# Fitting a minibinder to a Streptomyces universal stress protein

A surface that mixes charged side chains, exposed backbone and small greasy patches is awkward to bind. Polar groups give up water when buried and need partners in return, while hydrophobic patches need a close fit. This site, spread over the helices and strands of a Streptomyces universal stress protein family protein, posed that problem for a 90-residue minibinder.

Target sequence: MTTLRLDGQSPVTTPRPPVHVYTVSGTRPGGGILVVLTGSRADQDAAAHAGRLAARTGAPLTAAVAVRSTGYGTSALLHHARARRFAHRTDTVLATRTDDLAEAGPYRSATLVLPAGANPYLSLPAGAVHRLARRTGATTVVAPVPAHNAAGHLVHVHPGAGP

Starting binder: GIDEKEISSYILKAILLPKSEKAAKKSDVYSYHKKIPLKDGEKKSLKEIKADFKNFKKEFKAEPDAKLYDAEFSLEIKNKDGKILKKIKD

Structure prediction before any mutation:
């Protein structure tokens, strides 16, 4: 944090990024929790919220890391190399949040692969998030950035709404 | 060897790599993480921690779709400052 003081004003601090919470449309309450991390400082509050929520509710936690696709050929060797890069990036990002995520005990991880043109520091494609939520059995999604194009698939939860 | 009195926490990890292109298409790449903090006054020997690591690996192998993946397991042991005292890869 860098502070700059001018004219006796209070020190300027970096605002804390909001945490975005969604329910997955058409699902019953009490399913799992999916948190989608991006590798930015905004992950801190999202991971803490998801870990605390999982600990409080007993719900299974999946932590996904959003990565952009760099897609190369379809050979088995390139397939394994691609999977190792995604796993490595996923592990690297999760390692910075392990304390917060592990509050609930063990958790699963996943890679959310995005198109090369996506900017996961600004927003997440709601369709991709929704598909991963369904695959992982999640009924709650926690994210450090908004999930754009969420026309009905992900319903924003007002801060402080249950569980 | 490490000084077991310095151990403050350890982390059990599994990284899942699909064995085939078909398996990769059916599922995402998965990781399992489990952090075990030691409470104030709590002590665990390296032997006990390694036994926990062995059991963690057994739990993964019991998962229904474990056969679809190669797993890379690791154990990281840390002090109170978060410094890695020992890292074991399997």

Every effect on binding described here was calculated from a predicted structure, and none was measured. Each trial mutated the working design, meaning the best binder so far.

## The binder's first strand, helix and nearby loops

Trial 1 changed lysine 19 to glutamate and tyrosine 30 to leucine, two loop residues without steady target contacts. By the model, binding was about as likely as before, so neither was kept. Leu30 settled against target Ala83, Phe86 and Val113, but losses elsewhere, including binder Asp28's salt bridge to target Arg135, may have cancelled the gain.

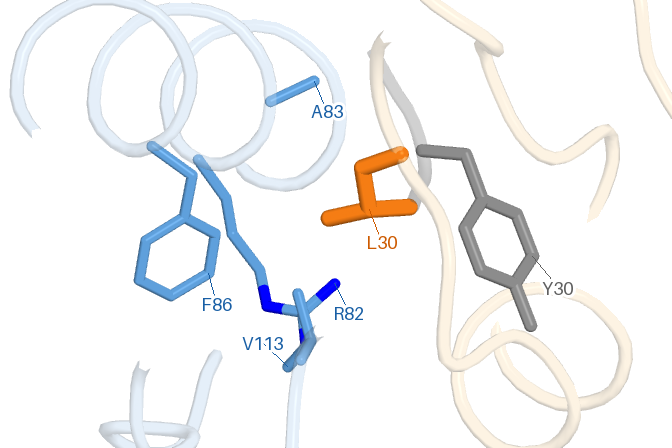
Tyrosine 30 (gray) to leucine (orange) near target Arg82, Ala83, Phe86 and Val113 (blue), with the old binder overlaid on the new pose. These views use one predicted model apiece and draw its polar contacts as dashes; some don't hold up in repeat predictions, and the text doesn't count them.

Trial 2 paired serine 20 to alanine with alanine 24 to leucine. The serine had grazed target His79, and the alanine had rested against it. The predicted chance of binding hardly moved, and the working design stayed. The binder shifted, bringing Leu24 to target Thr74 while losing packing on target Arg84 and Arg108, apparently an even trade.

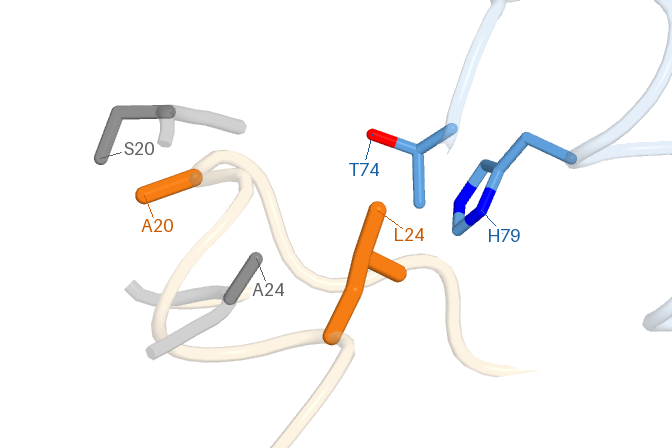
Serine 20 to alanine and alanine 24 to leucine near target Thr74 and His79, with the old binder overlaid on the new pose.

Trial 3 changed leucine 17 to isoleucine, at a first-strand position that lay against target Arg84. The model found binding about equally likely, and the mutation was dropped. Ile17 met target His80 instead, suggesting that either isomer could find a resting place on this helix.

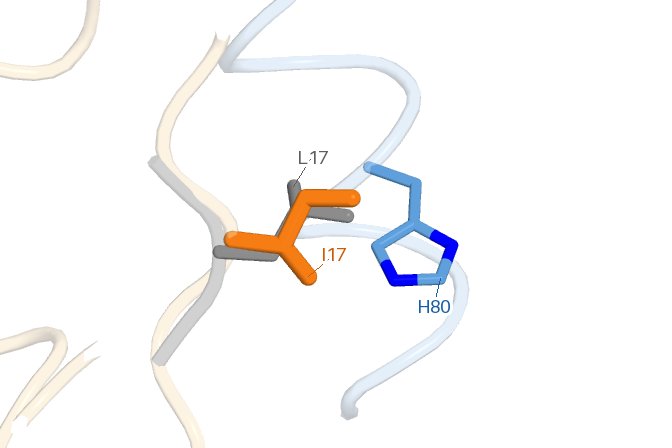
Leucine 17 to isoleucine beside target His80, with the old binder overlaid on the new pose.

Trial 4 combined lysine 19 to serine with tyrosine 32 to phenylalanine. Only the tyrosine had a steady partner, target Arg108. Modelled binding was essentially unchanged, and neither mutation was retained. Phe32 kept that contact, so the hydroxyl seemed dispensable.

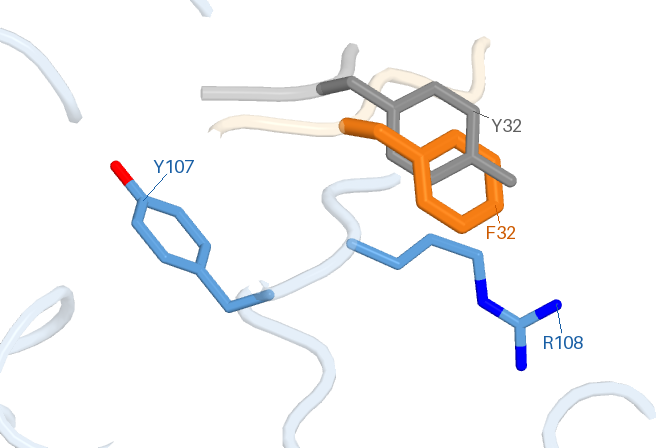
Tyrosine 32 to phenylalanine beside target Tyr107 and Arg108.

Trial 5 changed valine 29 to aspartate and glutamate 72 to asparagine. The valine had brushed target Ser109, Ala110 and Thr111, while the glutamate, on the third strand, had formed a salt bridge with target Arg84. This variant was less likely to bind, by the model, and was discarded. It could not be placed reliably on the target. Either the missing salt bridge or a new charge beside the target strand could have been responsible.

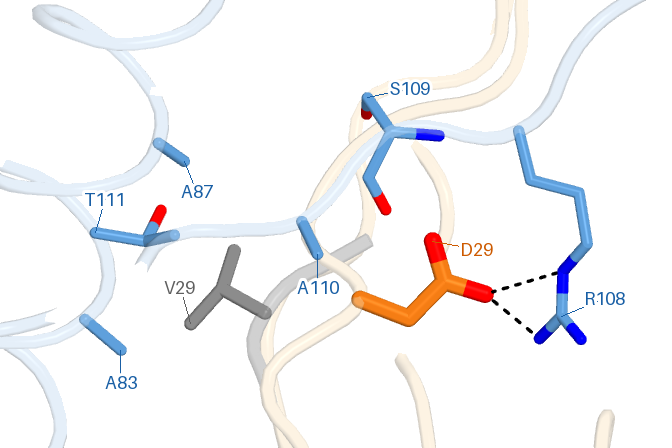
Valine 29 to aspartate, with target Ala83, Ala87 and Arg108 through Thr111.

Trial 6 joined glutamate 21 to lysine with tyrosine 32 to phenylalanine. The glutamate had lightly touched target Thr74 and His79, and the tyrosine had leaned on target Arg108. The computed likelihood of binding held roughly level, leaving the working design in place. Phe32 again met Arg108, and Lys21 hydrogen-bonded to the Thr74 backbone, perhaps gaining little over a bond to water.

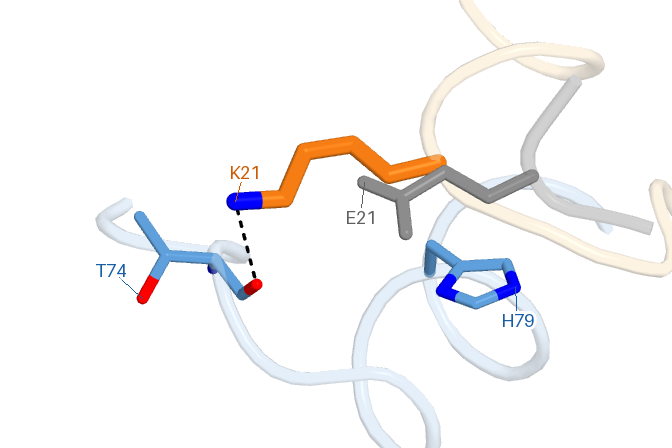
Glutamate 21 to lysine near target Thr74 and His79.

## The binder's second strand and the loop before it

Trial 7 changed valine 29 to tyrosine and histidine 33 to asparagine. The valine had skimmed the target strand, and the histidine had hydrogen-bonded to target Asp91. The model rated this variant more likely to bind, and it became the working design. Tyr29 paired backbone to backbone with target Thr111, and Asn33 did so with target Ser109, adding a second hydrogen bond to that serine. Closer pairing with the target strand probably helped, though neither mutation was tested alone.

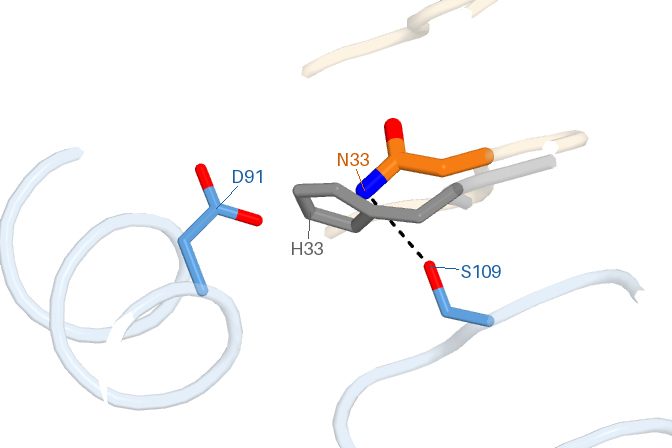
Histidine 33 to asparagine near target Asp91 and Ser109, with the old binder overlaid on the new pose.

Trial 8 made one mutation, lysine 35 to arginine. The lysine had lain against target Tyr107 and shared a backbone hydrogen bond with it. Binding became far more likely, by the model, and the arginine was carried forward. Arg35 kept both contacts and added a salt bridge to target Asp91, packing against target Leu94 and Ser109, and a hydrogen bond to Ser109. Its longer reach and flat guanidinium group plausibly let it span the target's helix and strand.

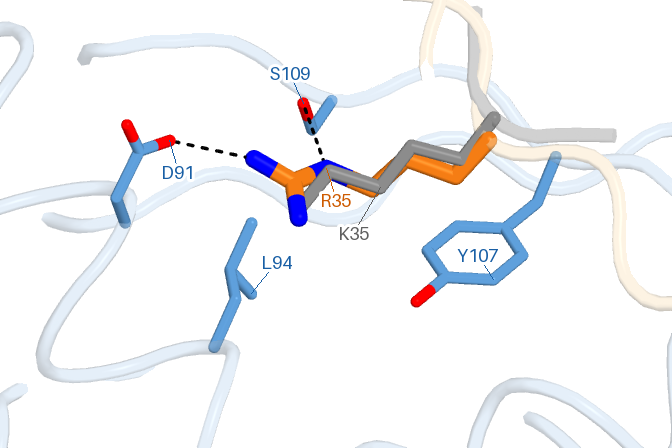
Lysine 35 to arginine among target Asp91, Leu94, Tyr107 and Ser109.

Trial 9 changed glutamate 21 to phenylalanine and asparagine 33 to phenylalanine. The glutamate had rested on target His79, and the asparagine had paired with the backbone of target Ser109. The pair made binding less likely in the prediction and was rejected. Phe21 reached target Thr74 and Ala76, while Phe33 kept the backbone bond and met target Ala87. These contacts did not explain the decline.

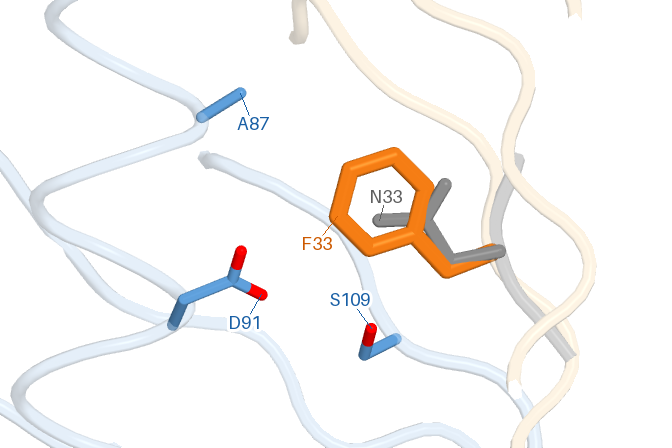
Asparagine 33 to phenylalanine near target Ala87, Asp91 and Ser109.

Trial 10 combined serine 20 to histidine with arginine 35 to tryptophan. The serine had just reached target His79, and the arginine had engaged target Asp91, Leu94, Tyr107 and Ser109. By the model, the variant was about as likely to bind, so the working design stood. His20 stayed marginal. Trp35 lost the salt bridge but kept both hydrogen bonds and the packing on Leu94 and Tyr107, suggesting that a large, flat hydrogen-bond donor could serve without a charge.

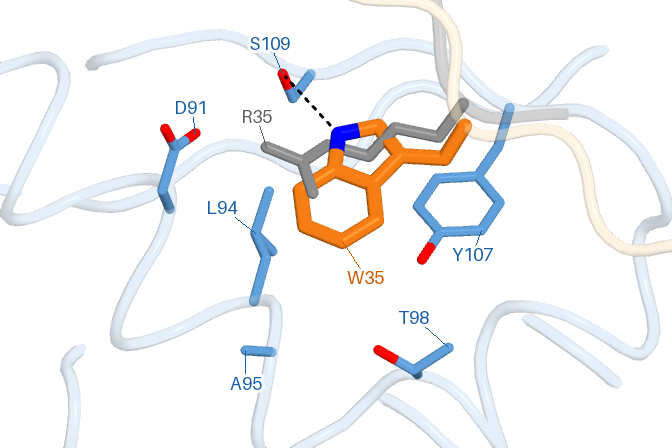
Arginine 35 to tryptophan among target Asp91, Leu94, Tyr107 and Ser109.

Trial 11 changed tyrosine 30 to proline and tyrosine 32 to isoleucine. The first tyrosine had glanced off target Thr111, and the second had lain on target Arg108. The predicted likelihood of binding rose, and both mutations entered the working design. Pro30 nestled against target Leu132 and Arg135, its backbone hydrogen-bonding to the latter, while Ile32 kept the Arg108 contact. Proline may also have stiffened the loop, but the gain belonged to the pair.

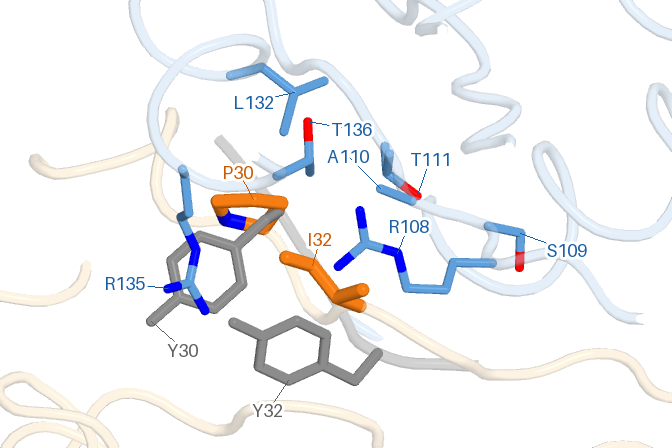
Tyrosine 30 to proline and tyrosine 32 to isoleucine, with target Arg108, Thr111, Leu132 and Arg135.

Trial 12 changed arginine 35 to glutamate, replacing the side chain that linked target Asp91 and Leu94 with Tyr107 and Ser109. The model judged binding far less likely, and the arginine stayed. No dependable pose emerged. A shorter, negative side chain would probably repel Asp91 and fill less space, whereas lysine, arginine and tryptophan all avoided that repulsion.

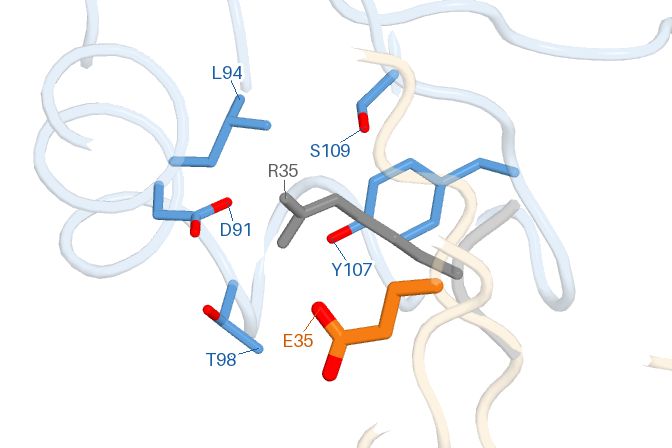
Arginine 35 to glutamate near target Asp91, Leu94, Tyr107 and Ser109, with the variant overlaid on the earlier pose.

## The flanks of the paired strands

Trial 13 changed isoleucine 15 to tyrosine and proline 37 to serine. The isoleucine had sat against target Ala83, Arg84 and Ala87, and the proline against target Ala102 and Gly105. The variant was far less likely to bind, by the model, and was set aside. Its position on the target was uncertain. Tyrosine may have crowded the helix, or serine may have sacrificed proline's packing and rigidity.

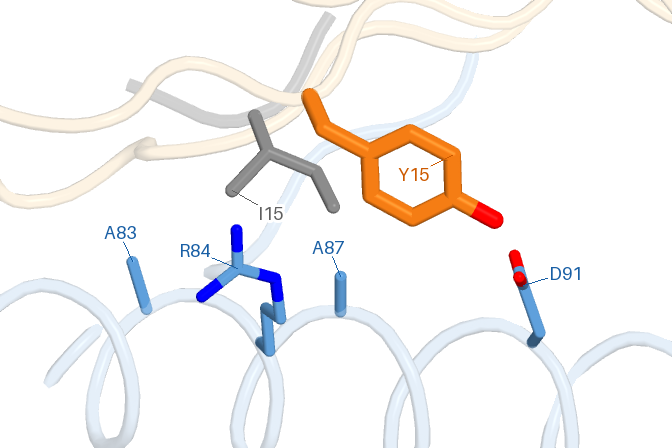
Isoleucine 15 to tyrosine, with target Ala83, Arg84, Ala87 and Asp91.

Trial 14 changed isoleucine 36 to serine, where the binder had pressed against target Pro106. Binding was computed to be less likely, so the isoleucine remained. Ser36 scarcely reached the proline, presumably being too small and polar to cover its ring.

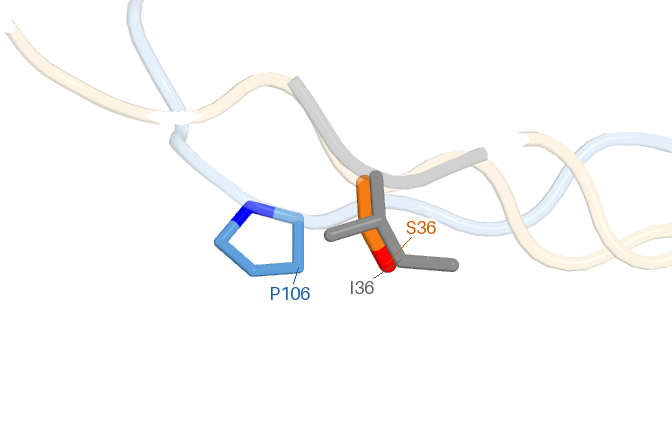
Isoleucine 36 to serine beside target Pro106.

Trial 15 combined alanine 24 to phenylalanine with glutamate 63 to tryptophan. The alanine had touched target His79, and the glutamate had formed a salt bridge with target Arg135. The modelled chance of binding fell, and neither was kept. Phe24 still met His79, but Trp63 found no lasting partner, and binder Asp28 and Tyr29 lost their bonds to target Arg131 and Arg135, respectively. A looser hold on these arginines was a plausible cause, though either mutation could have contributed.

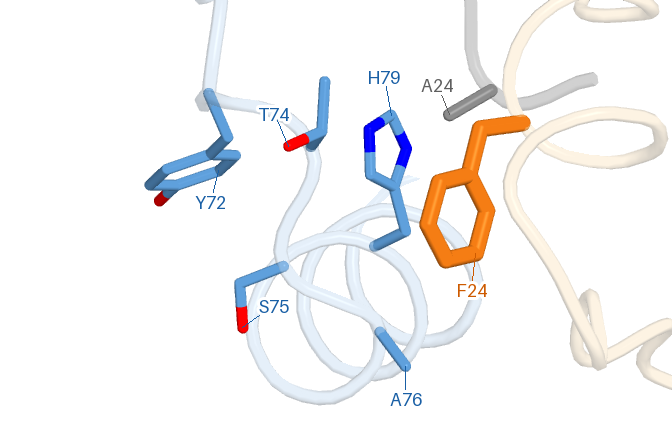
Alanine 24 to phenylalanine near target Tyr72, Thr74, Ala76 and His79.

## The whole interface

The best design came from trial 11 and was far more likely to bind than the starting binder, by the model. It carried valine 29 to tyrosine, tyrosine 30 to proline, tyrosine 32 to isoleucine, histidine 33 to asparagine and lysine 35 to arginine.

Final binder: GIDEKEISSYILKAILLPKSEKAAKKSDYPSINKRIPLKDGEKKSLKEIKADFKNFKKEFKAEPDAKLYDAEFSLEIKNKDGKILKKIKD

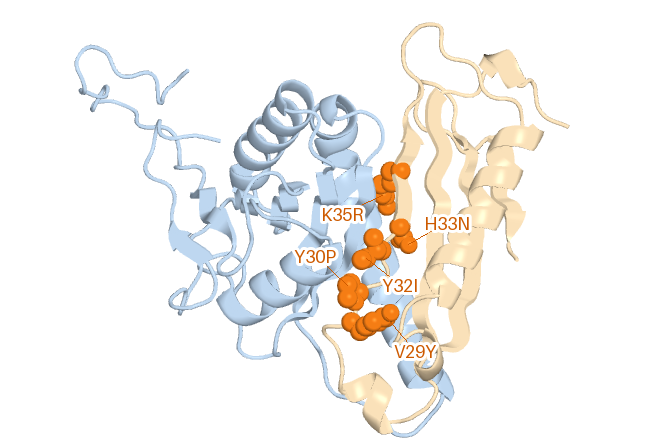
The final complex, with the target pale blue, the binder pale orange and the mutated side chains as orange spheres.

The predictions favored a binder whose backbone paired with target Tyr107 and Ser109, with asparagine at binder position 33 and a large, flat hydrogen-bond donor at 35. Arginine there gave the clearest single gain, and tryptophan appeared comparable. Around this core, they favored nonpolar binder side chains: Ile15 against target Ala83 and Ala87, Pro30 against Leu132, Ile32 along Arg108, Ile36 over Pro106 and Pro37 beside Gly105. Binder Asp28, Glu63 and Glu72 supplied acidic partners for target Arg131, Arg135 and Arg84, while binder Lys13 joined Arg35 at target Asp91.

The predictions disfavored an acid at binder position 35 and a small polar residue at 36. Paired mutations also argued, less directly, against an aromatic ring at 15 or 33, aspartate at 29, and giving up Pro37 or the acids that faced the target's arginines.